# Mutations at the interface between an antibody Fv and a DUF370 protein

The target is a DUF370 domain-containing protein from Chloroflexota, possibly a single domain of it. Its modelled binding site spans strands, loops and helices, combining exposed tryptophans with several arginines.

Target sequence: MDQLWLGYDGLTVRYADVAVILHYHPSLDARIIRAYGRVPTNVRTIVVTGEGVYLPSSWSIDHLRQRLRYWRGARA

Starting Fv, heavy and light variable domains: VH: EVQLVESGGGLVQPGGSLRLSCAASGFISSYSARHWVRQAPGKGLEWVASISTYNGNTYYADSVKGRFTISADTSKNTAYLQMNSLRAEDTAVYYCARADLRLPPGAAFAYWGQGTLVTVSS VL: DIQMTQSPSSLSASVGDRVTITCRASQSIDDGLAWYQQKPGKAPKLLIYSADTLHSGVPSRFSGSRSGTDFTLTISSLQPEDFATYYCQQYYDPPFTFGEGTKVEIK

The two are predicted to dock like this:
């Protein structure tokens, strides 16, 4: 699996494109709206791509970091 | 109100092909995924395939990889499941499903069609 | 792939009984667990999402809970319309696997 499912229907990102994983903060709302069109409910985590796209996720930051570590380890 | 209607089911011989359609009416988000779930007679639910309308990526159960192809035409609010090299074990009611994008998180399957029966038999 | 182990496969119960159905995920799935009800000849109906959140219009006698990778659906007082088959499903990571189902029958 080379795509990270972000917890909203149809919203995915390539693992290779993930640059930073951040806790959600309201100060990021404008960036989320630019990327996704709205701030969805129950946003817990923000995935930032290498191109600077801020994608919302409903999963906890620990779970997303764990999945990224697993993917990176499987490729090493 | 969102409604999903499956079509294209029927009787087909092993090795044959069918194309299923899932037409959606009502509000459709540009980020909506479409999912196919099947149920063999007297058996449980089995996820088959999904397509992300955000980036066009497709996902398949191992049981159908290489034989089934999911696609979408967003201008028609319709998803398709092309089924090739059909086998007896593909006999099932095929449901189309999607999330309610108003719910958090919007990935649980809140909307289901009525199902379309596919029978693979000699 | 994430396997969902659902138990029991069936149970018999009377109106008014407390019913408990369980699912175990083979790995961590956060709260990405849904419960569905299905009656013969009908599509599944979403009951609970995010492990413990009731979907709109679902009676409060239904509840969900989570302990680690163990998930429970509880019906506090079974009603005649609750005789059905119940499925759990993880929607955390594809393939979006279902449990094998639990048939709840009238005693």
């Amino acid at each position: 699996m080379d795509q990270l499912w972000l917890g909203y229907d149809g919203l995915t990102v390539r693992y290779a494109d993930v640059a930073v994983i951040l806790h959600y903060h309201p100060s990021l709302d404008a960036r989320i709206i630019r990327a996704y069109g709205r701030v969805p409910t129950n946003v817990r985590t923000i995935v930032v791509t290498g191109e600077g796209v801020y994608l919302p996720s409903s999963w906890s930051i620990d779970h997303l970091r764990q999945r990224l570590r697993y993917w990176r380890g499987a490729r090493a | 109100e969102v409604q999903l209607v499956e079509s294209g089911g029927g009787l087909v011989q092993p090795g044959g092909s069918l194309r299923l359609s899932c037409a959606a009416s009502g509000f459709i988000s540009s980020y909506s995924a479409r999912h196919w779930v099947r149920q063999a007679p007297g058996k449980g639910l089995e996820w088959v395939a999904s397509i992300s309308t955000y980036n066009g990526n497709t996902y398949y159960a191992d049981s159908v990889k290489g034989r089934f192809t999911i696609s979408a035409d967003t201008s028609k609010n319709t998803a398709y499941l092309q089924m090739n090299s059909l086998r007896a074990e593909d006999t099932a009611v095929y449901y189309c499903a999607r999330a309610d994008l108003r719910l958090p998180p919007g990935a649980a399957f809140a909307y289901w069609g009525q199902g379309t029966l596919v029978t693979v038999s000699s | 792939d994430i396997q969902m182990t659902q138990s029991p496969s069936s149970l018999s119960a009377s109106v008014g009984d407390r019913v408990t159905i369980t699912c175990r995920a083979s790995q961590s799935i956060d709260d990405g667990l849904a419960w569905y009800q299905q009656k013969p000849g009908k599509a599944p109906k979403l009951l609970i999402y995010s492990a413990d959140t009731l979907h709109s219009g679902v009676p409060s006698r239904f509840s969900g809970s989570r302990s680690g990778t163990d998930f429970t659906l509880t019906i506090s007082s079974l009603q005649p319309e609750d005789f059905a088959t119940y499925y759990c499903q993880q929607y955390y990571d594809p393939p979006f696997t279902f449990g094998e189902g639990t048939k709840v029958e009238i005693k």

All structures and outcomes described here are computed rather than measured. Numbering is sequential along each chain and follows no antibody scheme.

Initially, the heavy-chain loops surround target Asp9, Gly10 and Leu11, while the light-chain loops meet target Arg44, Trp59, His63 and Arg67. Both chains reach target Trp5. Each variant is compared with the parent sequence, the best design up to that point, and its mutations are carried forward only where stated.

## Heavy-chain Y59K and L101I

Heavy-chain Y59K with L101I is far inferior by the score. In the parent sequence, Tyr59 covers target Met1, Gln3 and Trp5, while Leu101 contacts target Asp9 and Arg38. The variant cannot be placed reliably, and either mutation could be responsible.

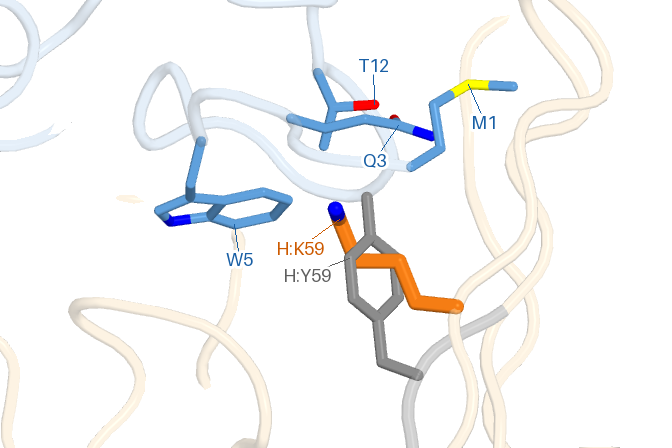
Heavy-chain Y59K, with the old side chain gray, the new one orange, and target Met1, Gln3, Trp5 and Thr12 blue. Only one of the repeated predictions is pictured each time, with dashes for its possible hydrogen bonds; the discussion ignores those that don't recur across predictions.

## Light-chain S28E and I29L

The calculation disfavors light-chain S28E with I29L. Ser28 hydrogen-bonds to target His63, whereas Ile29 only grazes target Trp59. The longer glutamate may fit that bond poorly, although the new binding geometry is uncertain.

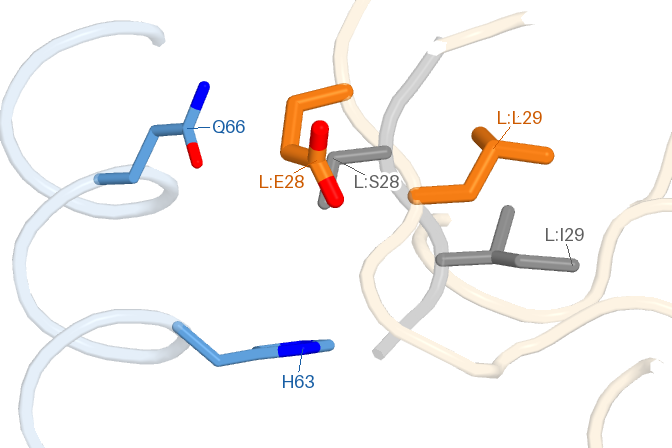
Light-chain S28E and I29L with target His63 and Gln66.

## Heavy-chain Y59V and light-chain D30Y

Heavy-chain Y59V with light-chain D30Y is predicted to destabilize the complex greatly. Asp30 forms a salt bridge with target Arg44 and hydrogen-bonds to target Ser60. No dependable pose emerges, but losing either this charge or the Tyr59 ring is plausibly costly.

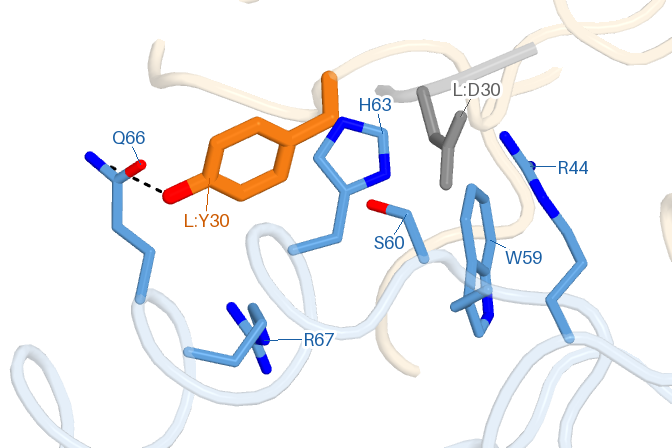
Light-chain D30Y with target Arg44, Trp59, Ser60 and His63.

## Light-chain D30W and Y91M

Light-chain D30W with Y91M is strongly disfavored by the calculation. Both original residues lie against target Trp59, and neither replacement can be located confidently. Tryptophan adds bulk and removes the charge facing target Arg44, while methionine gives up an aromatic surface.

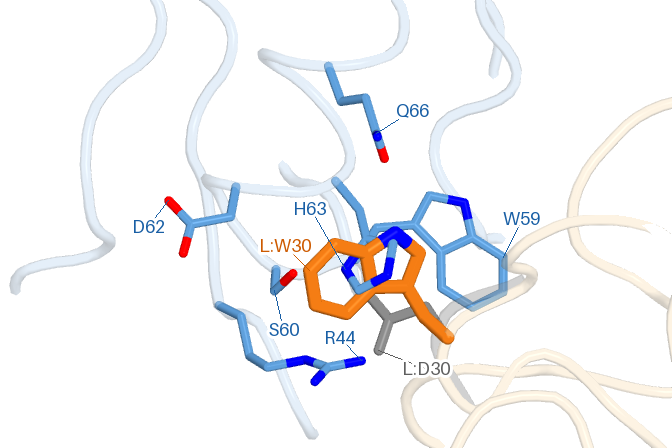
Light-chain D30W, overlaid on the parent pose, with target Arg44, Trp59 and His63.

## Light-chain P94F

By the score, light-chain P94F is far inferior. Pro94 rests against target Met1 and Trp5. The variant's orientation is unresolved, but phenylalanine may be too large here, or the loop may need proline's rigidity.

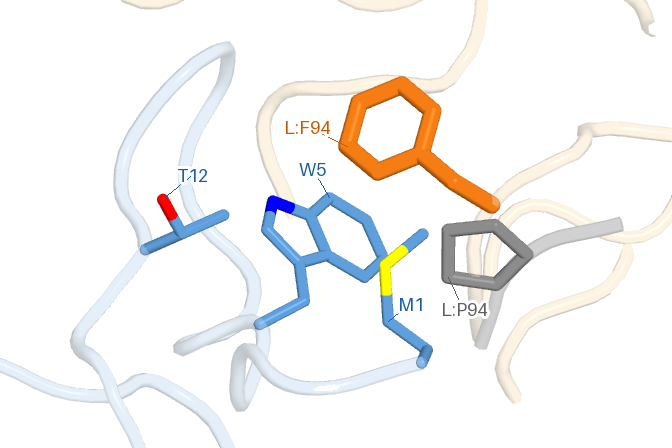
Light-chain P94F with target Met1, Trp5 and Thr12.

## Light-chain I29L and D93Y

Light-chain I29L with D93Y is predicted to destabilize the complex. Ile29 has little direct contact, whereas Asp93 forms a salt bridge with target Arg67. Losing that charge is a reasonable explanation, though the mutations are not separated and the new contacts are unknown.

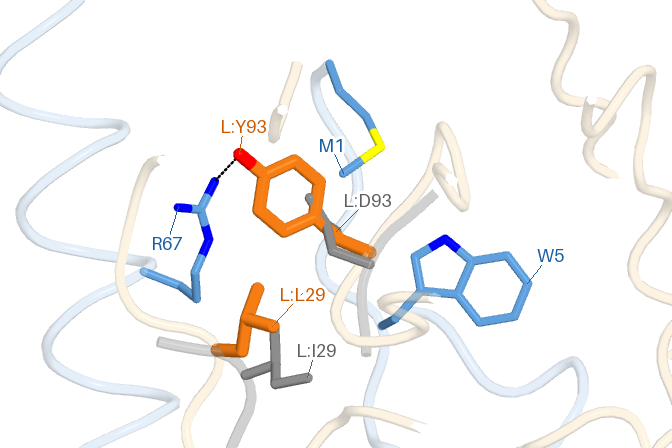
Light-chain D93Y and I29L with target Met1, Trp5 and Arg67.

## Heavy-chain N55Y

The calculation strongly disfavors heavy-chain N55Y. Asn55 hydrogen-bonds to target Thr12, and the tyrosine variant has no trustworthy placement. A compact amide probably suits this strand better than a large ring.

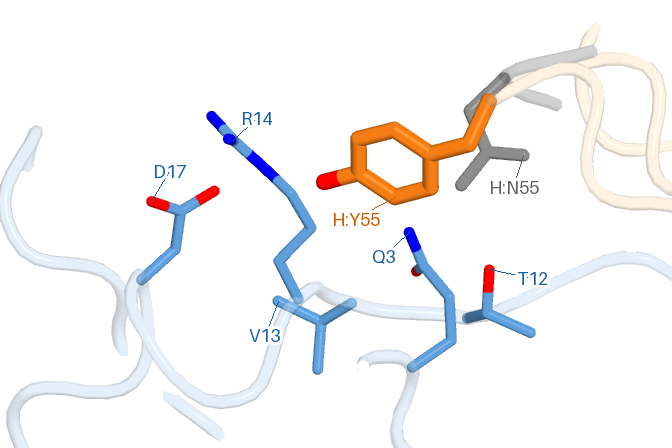
Heavy-chain N55Y with target Gln3, Thr12, Val13 and Arg14.

## Light-chain D31N

Light-chain D31N is superior by the score and becomes the parent sequence. Asp31 forms a salt bridge with target Arg44, whereas the similarly sized, neutral Asn31 only brushes target Arg44 and Trp59. Heavy-chain His35 also loses its packing against target Trp5. These contacts do not explain the gain.

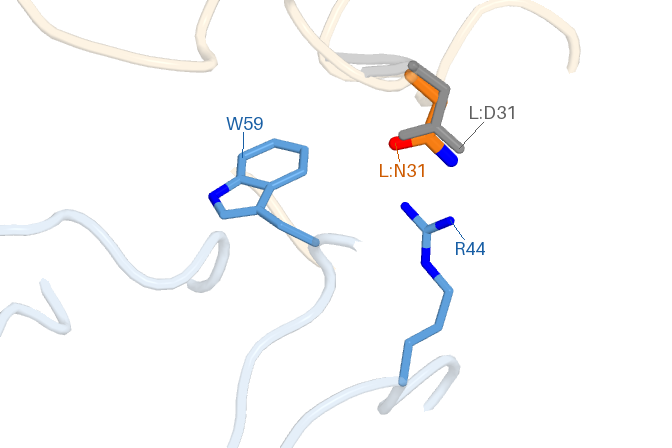
Light-chain D31N with target Arg44 and Trp59.

## Heavy-chain S29F

Heavy-chain S29F is predicted to destabilize the complex greatly. Neither residue contacts the target consistently, but heavy-chain Asn57 no longer lies against target Gln3. The added bulk may act indirectly, by shifting the loops.

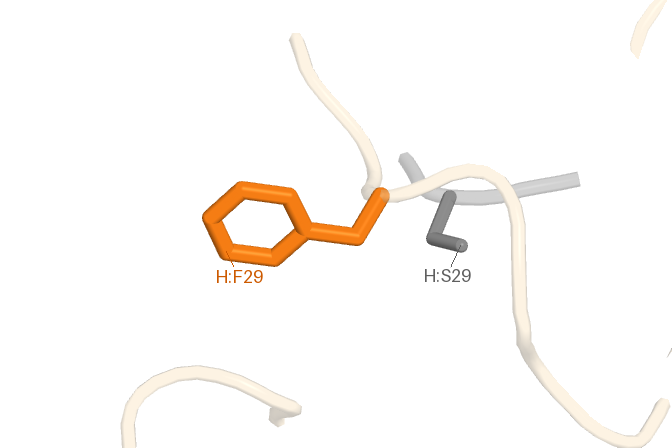
Heavy-chain S29F, with no target residue close enough to draw.

## Heavy-chain Y31F and L103S

The calculation favors heavy-chain Y31F with L103S, and both are carried forward. In the parent sequence, Tyr31 merely grazes target Asp9, whereas Phe31 packs against target Tyr36, as Tyr31 does in the starting design. Residue 103 skims target Thr41 before and after. Renewed aromatic packing may help, but neither mutation is tested alone.

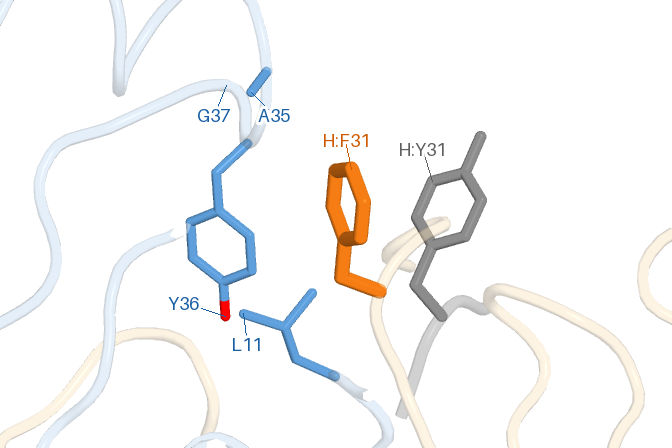
Heavy-chain Y31F with target Leu11, Ala35 and Tyr36.

## Heavy-chain S29F and R102E

Heavy-chain S29F with R102E is inferior by the score. Phe29 gains a marginal contact with target Arg38, while residue 102 loses one, so the glutamate forms no steady salt bridge despite its complementary charge. Heavy-chain Tyr59 also loses a hydrogen bond to target Trp5, which may contribute.

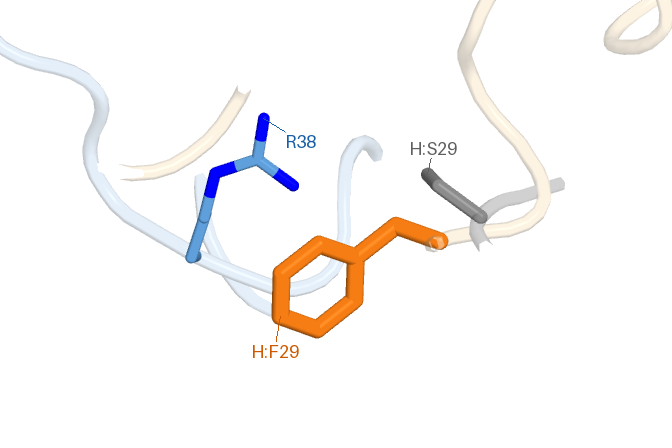
Heavy-chain S29F with target Arg38.

## Heavy-chain S52L and light-chain Y92F

Heavy-chain S52L with light-chain Y92F is strongly disfavored by the calculation. Ser52 hydrogen-bonds to the backbone of target Gly10, and Tyr92 lies against target Trp59, His63 and Arg67. Both mutations remove a hydroxyl, and leucine may crowd the target loop, but no reliable structure distinguishes these effects.

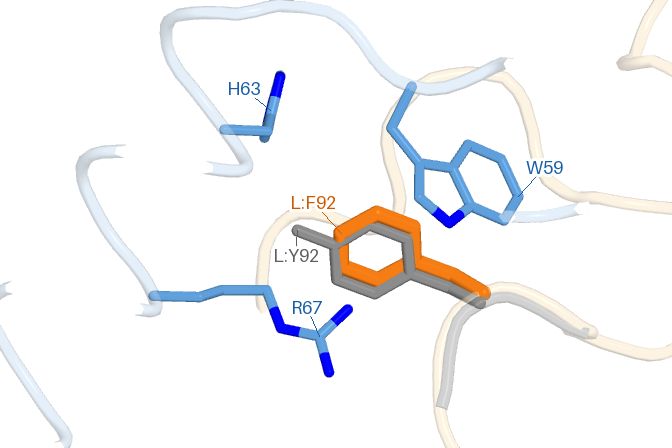
Light-chain Y92F with target Trp59, His63 and Arg67.

## Light-chain Y92I and F96W

Light-chain Y92I with F96W is far inferior by the score. Ile92 still reaches target Trp59 and His63 but loses both packing and a backbone hydrogen bond with target Arg67. Trp96, like Phe96, meets target Trp5, while light-chain Ser28 loses its bond to target His63. A looser hold on this helix could explain the result, though either mutation may cause it.

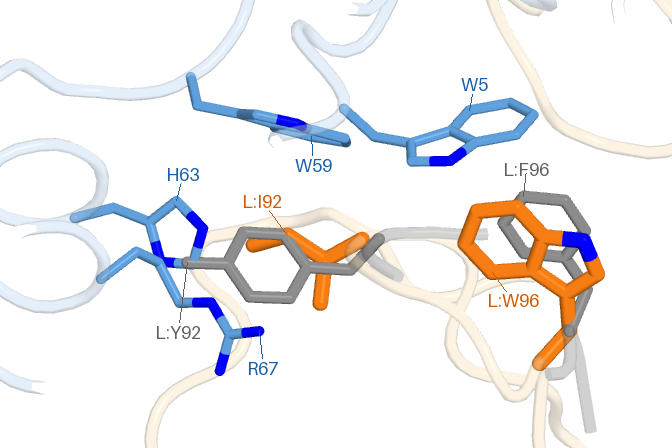
Light-chain Y92I and F96W with target Trp5, Trp59, His63 and Arg67.

## Heavy-chain S29F in the Y31F and L103S background

Heavy-chain S29F, now alone on the updated parent sequence, is disfavored by the calculation. Again, neither serine nor phenylalanine holds a steady target contact, so the interface offers no direct explanation.

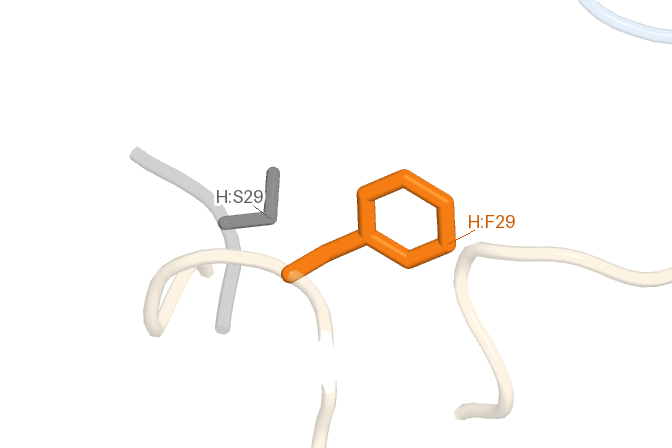
Heavy-chain S29F, with no target residue within drawing range.

## Heavy-chain S52R and light-chain N31G

Heavy-chain S52R with light-chain N31G is predicted to destabilize the complex severely. Ser52 sits against target Gly10, and in this parent sequence Asn31 hydrogen-bonds to target Arg44. Arginine may be too long and glycine lacks the amide, although the resulting arrangement is undetermined.

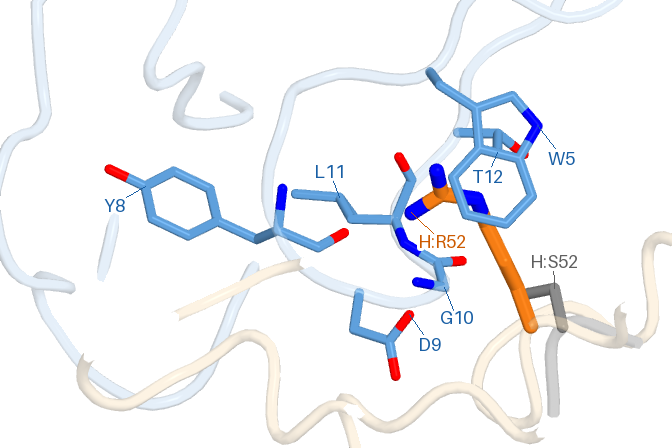
Heavy-chain S52R, overlaid on the parent pose, with target Trp5, Asp9 and Gly10.

## Heavy-chain S52H and Y59I

The calculation strongly disfavors heavy-chain S52H with Y59I. Tyr59 covers target Met1 and Trp5 and hydrogen-bonds to the latter, which an isoleucine side chain cannot do. Histidine also adds bulk beside target Gly10. Without a credible pose, both explanations remain open.

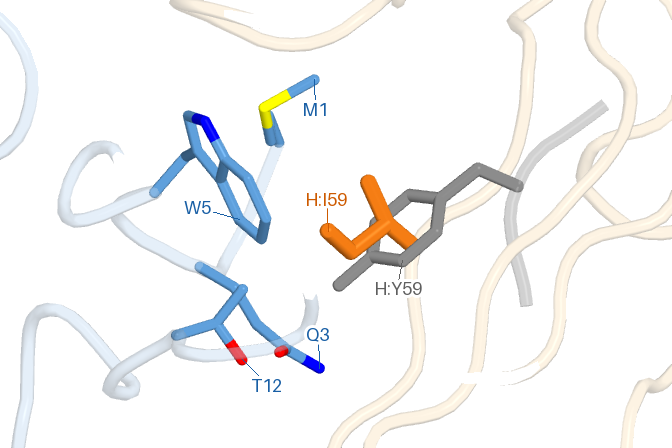
Heavy-chain Y59I with target Met1, Gln3 and Trp5.

## Heavy-chain H35R and light-chain D30H

Heavy-chain H35R with light-chain D30H is far inferior by the score. His35 hydrogen-bonds to target Asp9, and Asp30 pairs with target Arg44. The new contacts cannot be assigned, but arginine may not fit despite its suitable charge, and histidine removes the acidic partner.

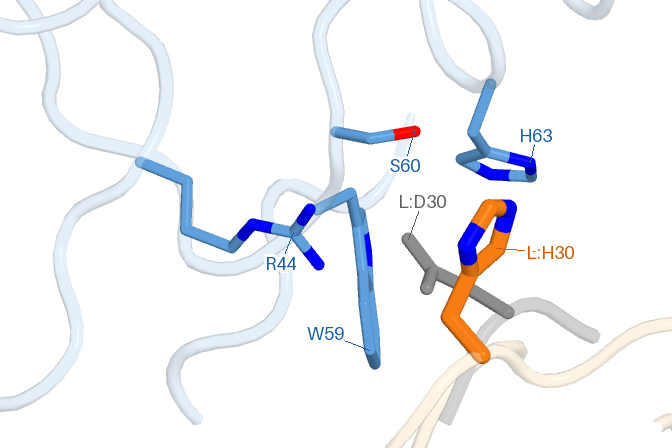
Light-chain D30H with target Arg44, Trp59, Ser60 and His63.

## Heavy-chain Y59P and S103Y

Heavy-chain Y59P with S103Y is predicted to stabilize the complex, and both are retained. Pro59 keeps only the packing against target Trp5, and Tyr103 has no steady contact where serine brushes target Thr41. Heavy-chain Ala33 and Ser52 now also reach target Trp5. Heavy-chain Asn55 gains a hydrogen bond to the target Thr12 backbone, while neighboring Asn57 loses one to target Gln3. The loops may settle more closely around the tryptophan, though neither mutation can be credited alone.

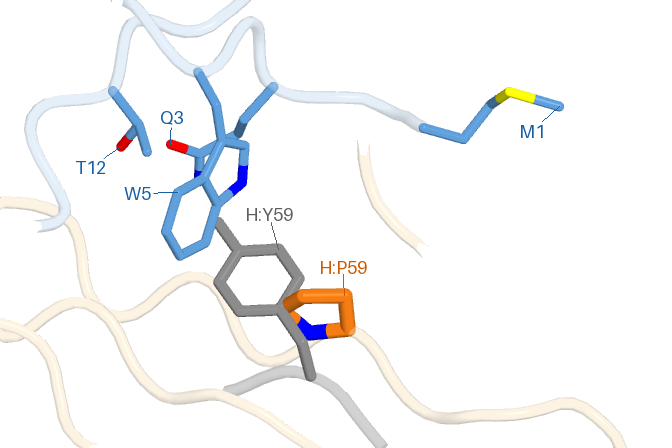
Heavy-chain Y59P with target Met1, Gln3, Trp5 and Thr12.

## Heavy-chain Y31F, Y59P and L103Y with light-chain D31N

The best design carries these four net mutations. It is far superior to the starting Fv by the score, and its interface is predicted with confidence.

Final sequence: VH: EVQLVESGGGLVQPGGSLRLSCAASGFISSFSARHWVRQAPGKGLEWVASISTYNGNTPYADSVKGRFTISADTSKNTAYLQMNSLRAEDTAVYYCARADLRYPPGAAFAYWGQGTLVTVSS VL: DIQMTQSPSSLSASVGDRVTITCRASQSIDNGLAWYQQKPGKAPKLLIYSADTLHSGVPSRFSGSRSGTDFTLTISSLQPEDFATYYCQQYYDPPFTFGEGTKVEIK

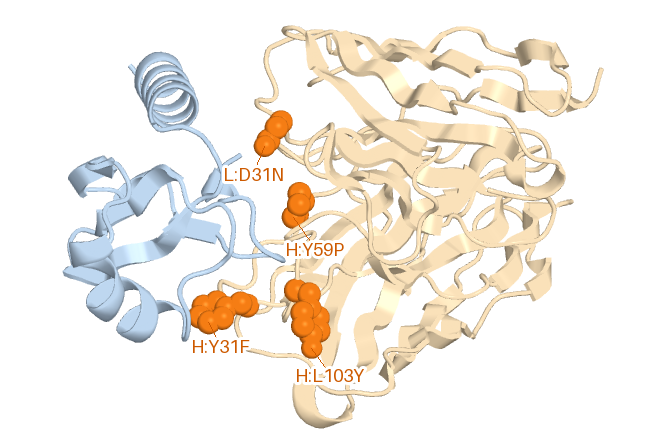
The final complex, with the target pale blue, the binder pale orange and side chains that differ from the start as orange spheres.

On the heavy-chain side, the predictions favor compact residues around target Trp5, Asp9 and Gly10, namely Ala33, Ser52, Pro59 and Ala99, with Leu101 also covering the aspartate. Aromatic Phe31 and Tyr54 cover the patch formed by target Leu11 and Tyr36, while Asn55 and Asn57 supply hydrogen bonds to the target strands.

On the light-chain side, they favor acidic Asp30 and Asp93 opposite target Arg44 and Arg67, aromatic Tyr91 and Tyr92 against target Trp59, and small, polar Ser28 at target His63. Light-chain Pro94 and Phe96 complete the packing around target Trp5, and light-chain position 31 fares better as asparagine than as aspartate.

The predictions argue against large aromatics at heavy-chain positions 29 and 55 and light-chain position 94. Enlarging heavy-chain Ser52 or replacing light-chain Asp30 is also consistently disfavored, although that evidence comes entirely from paired mutations.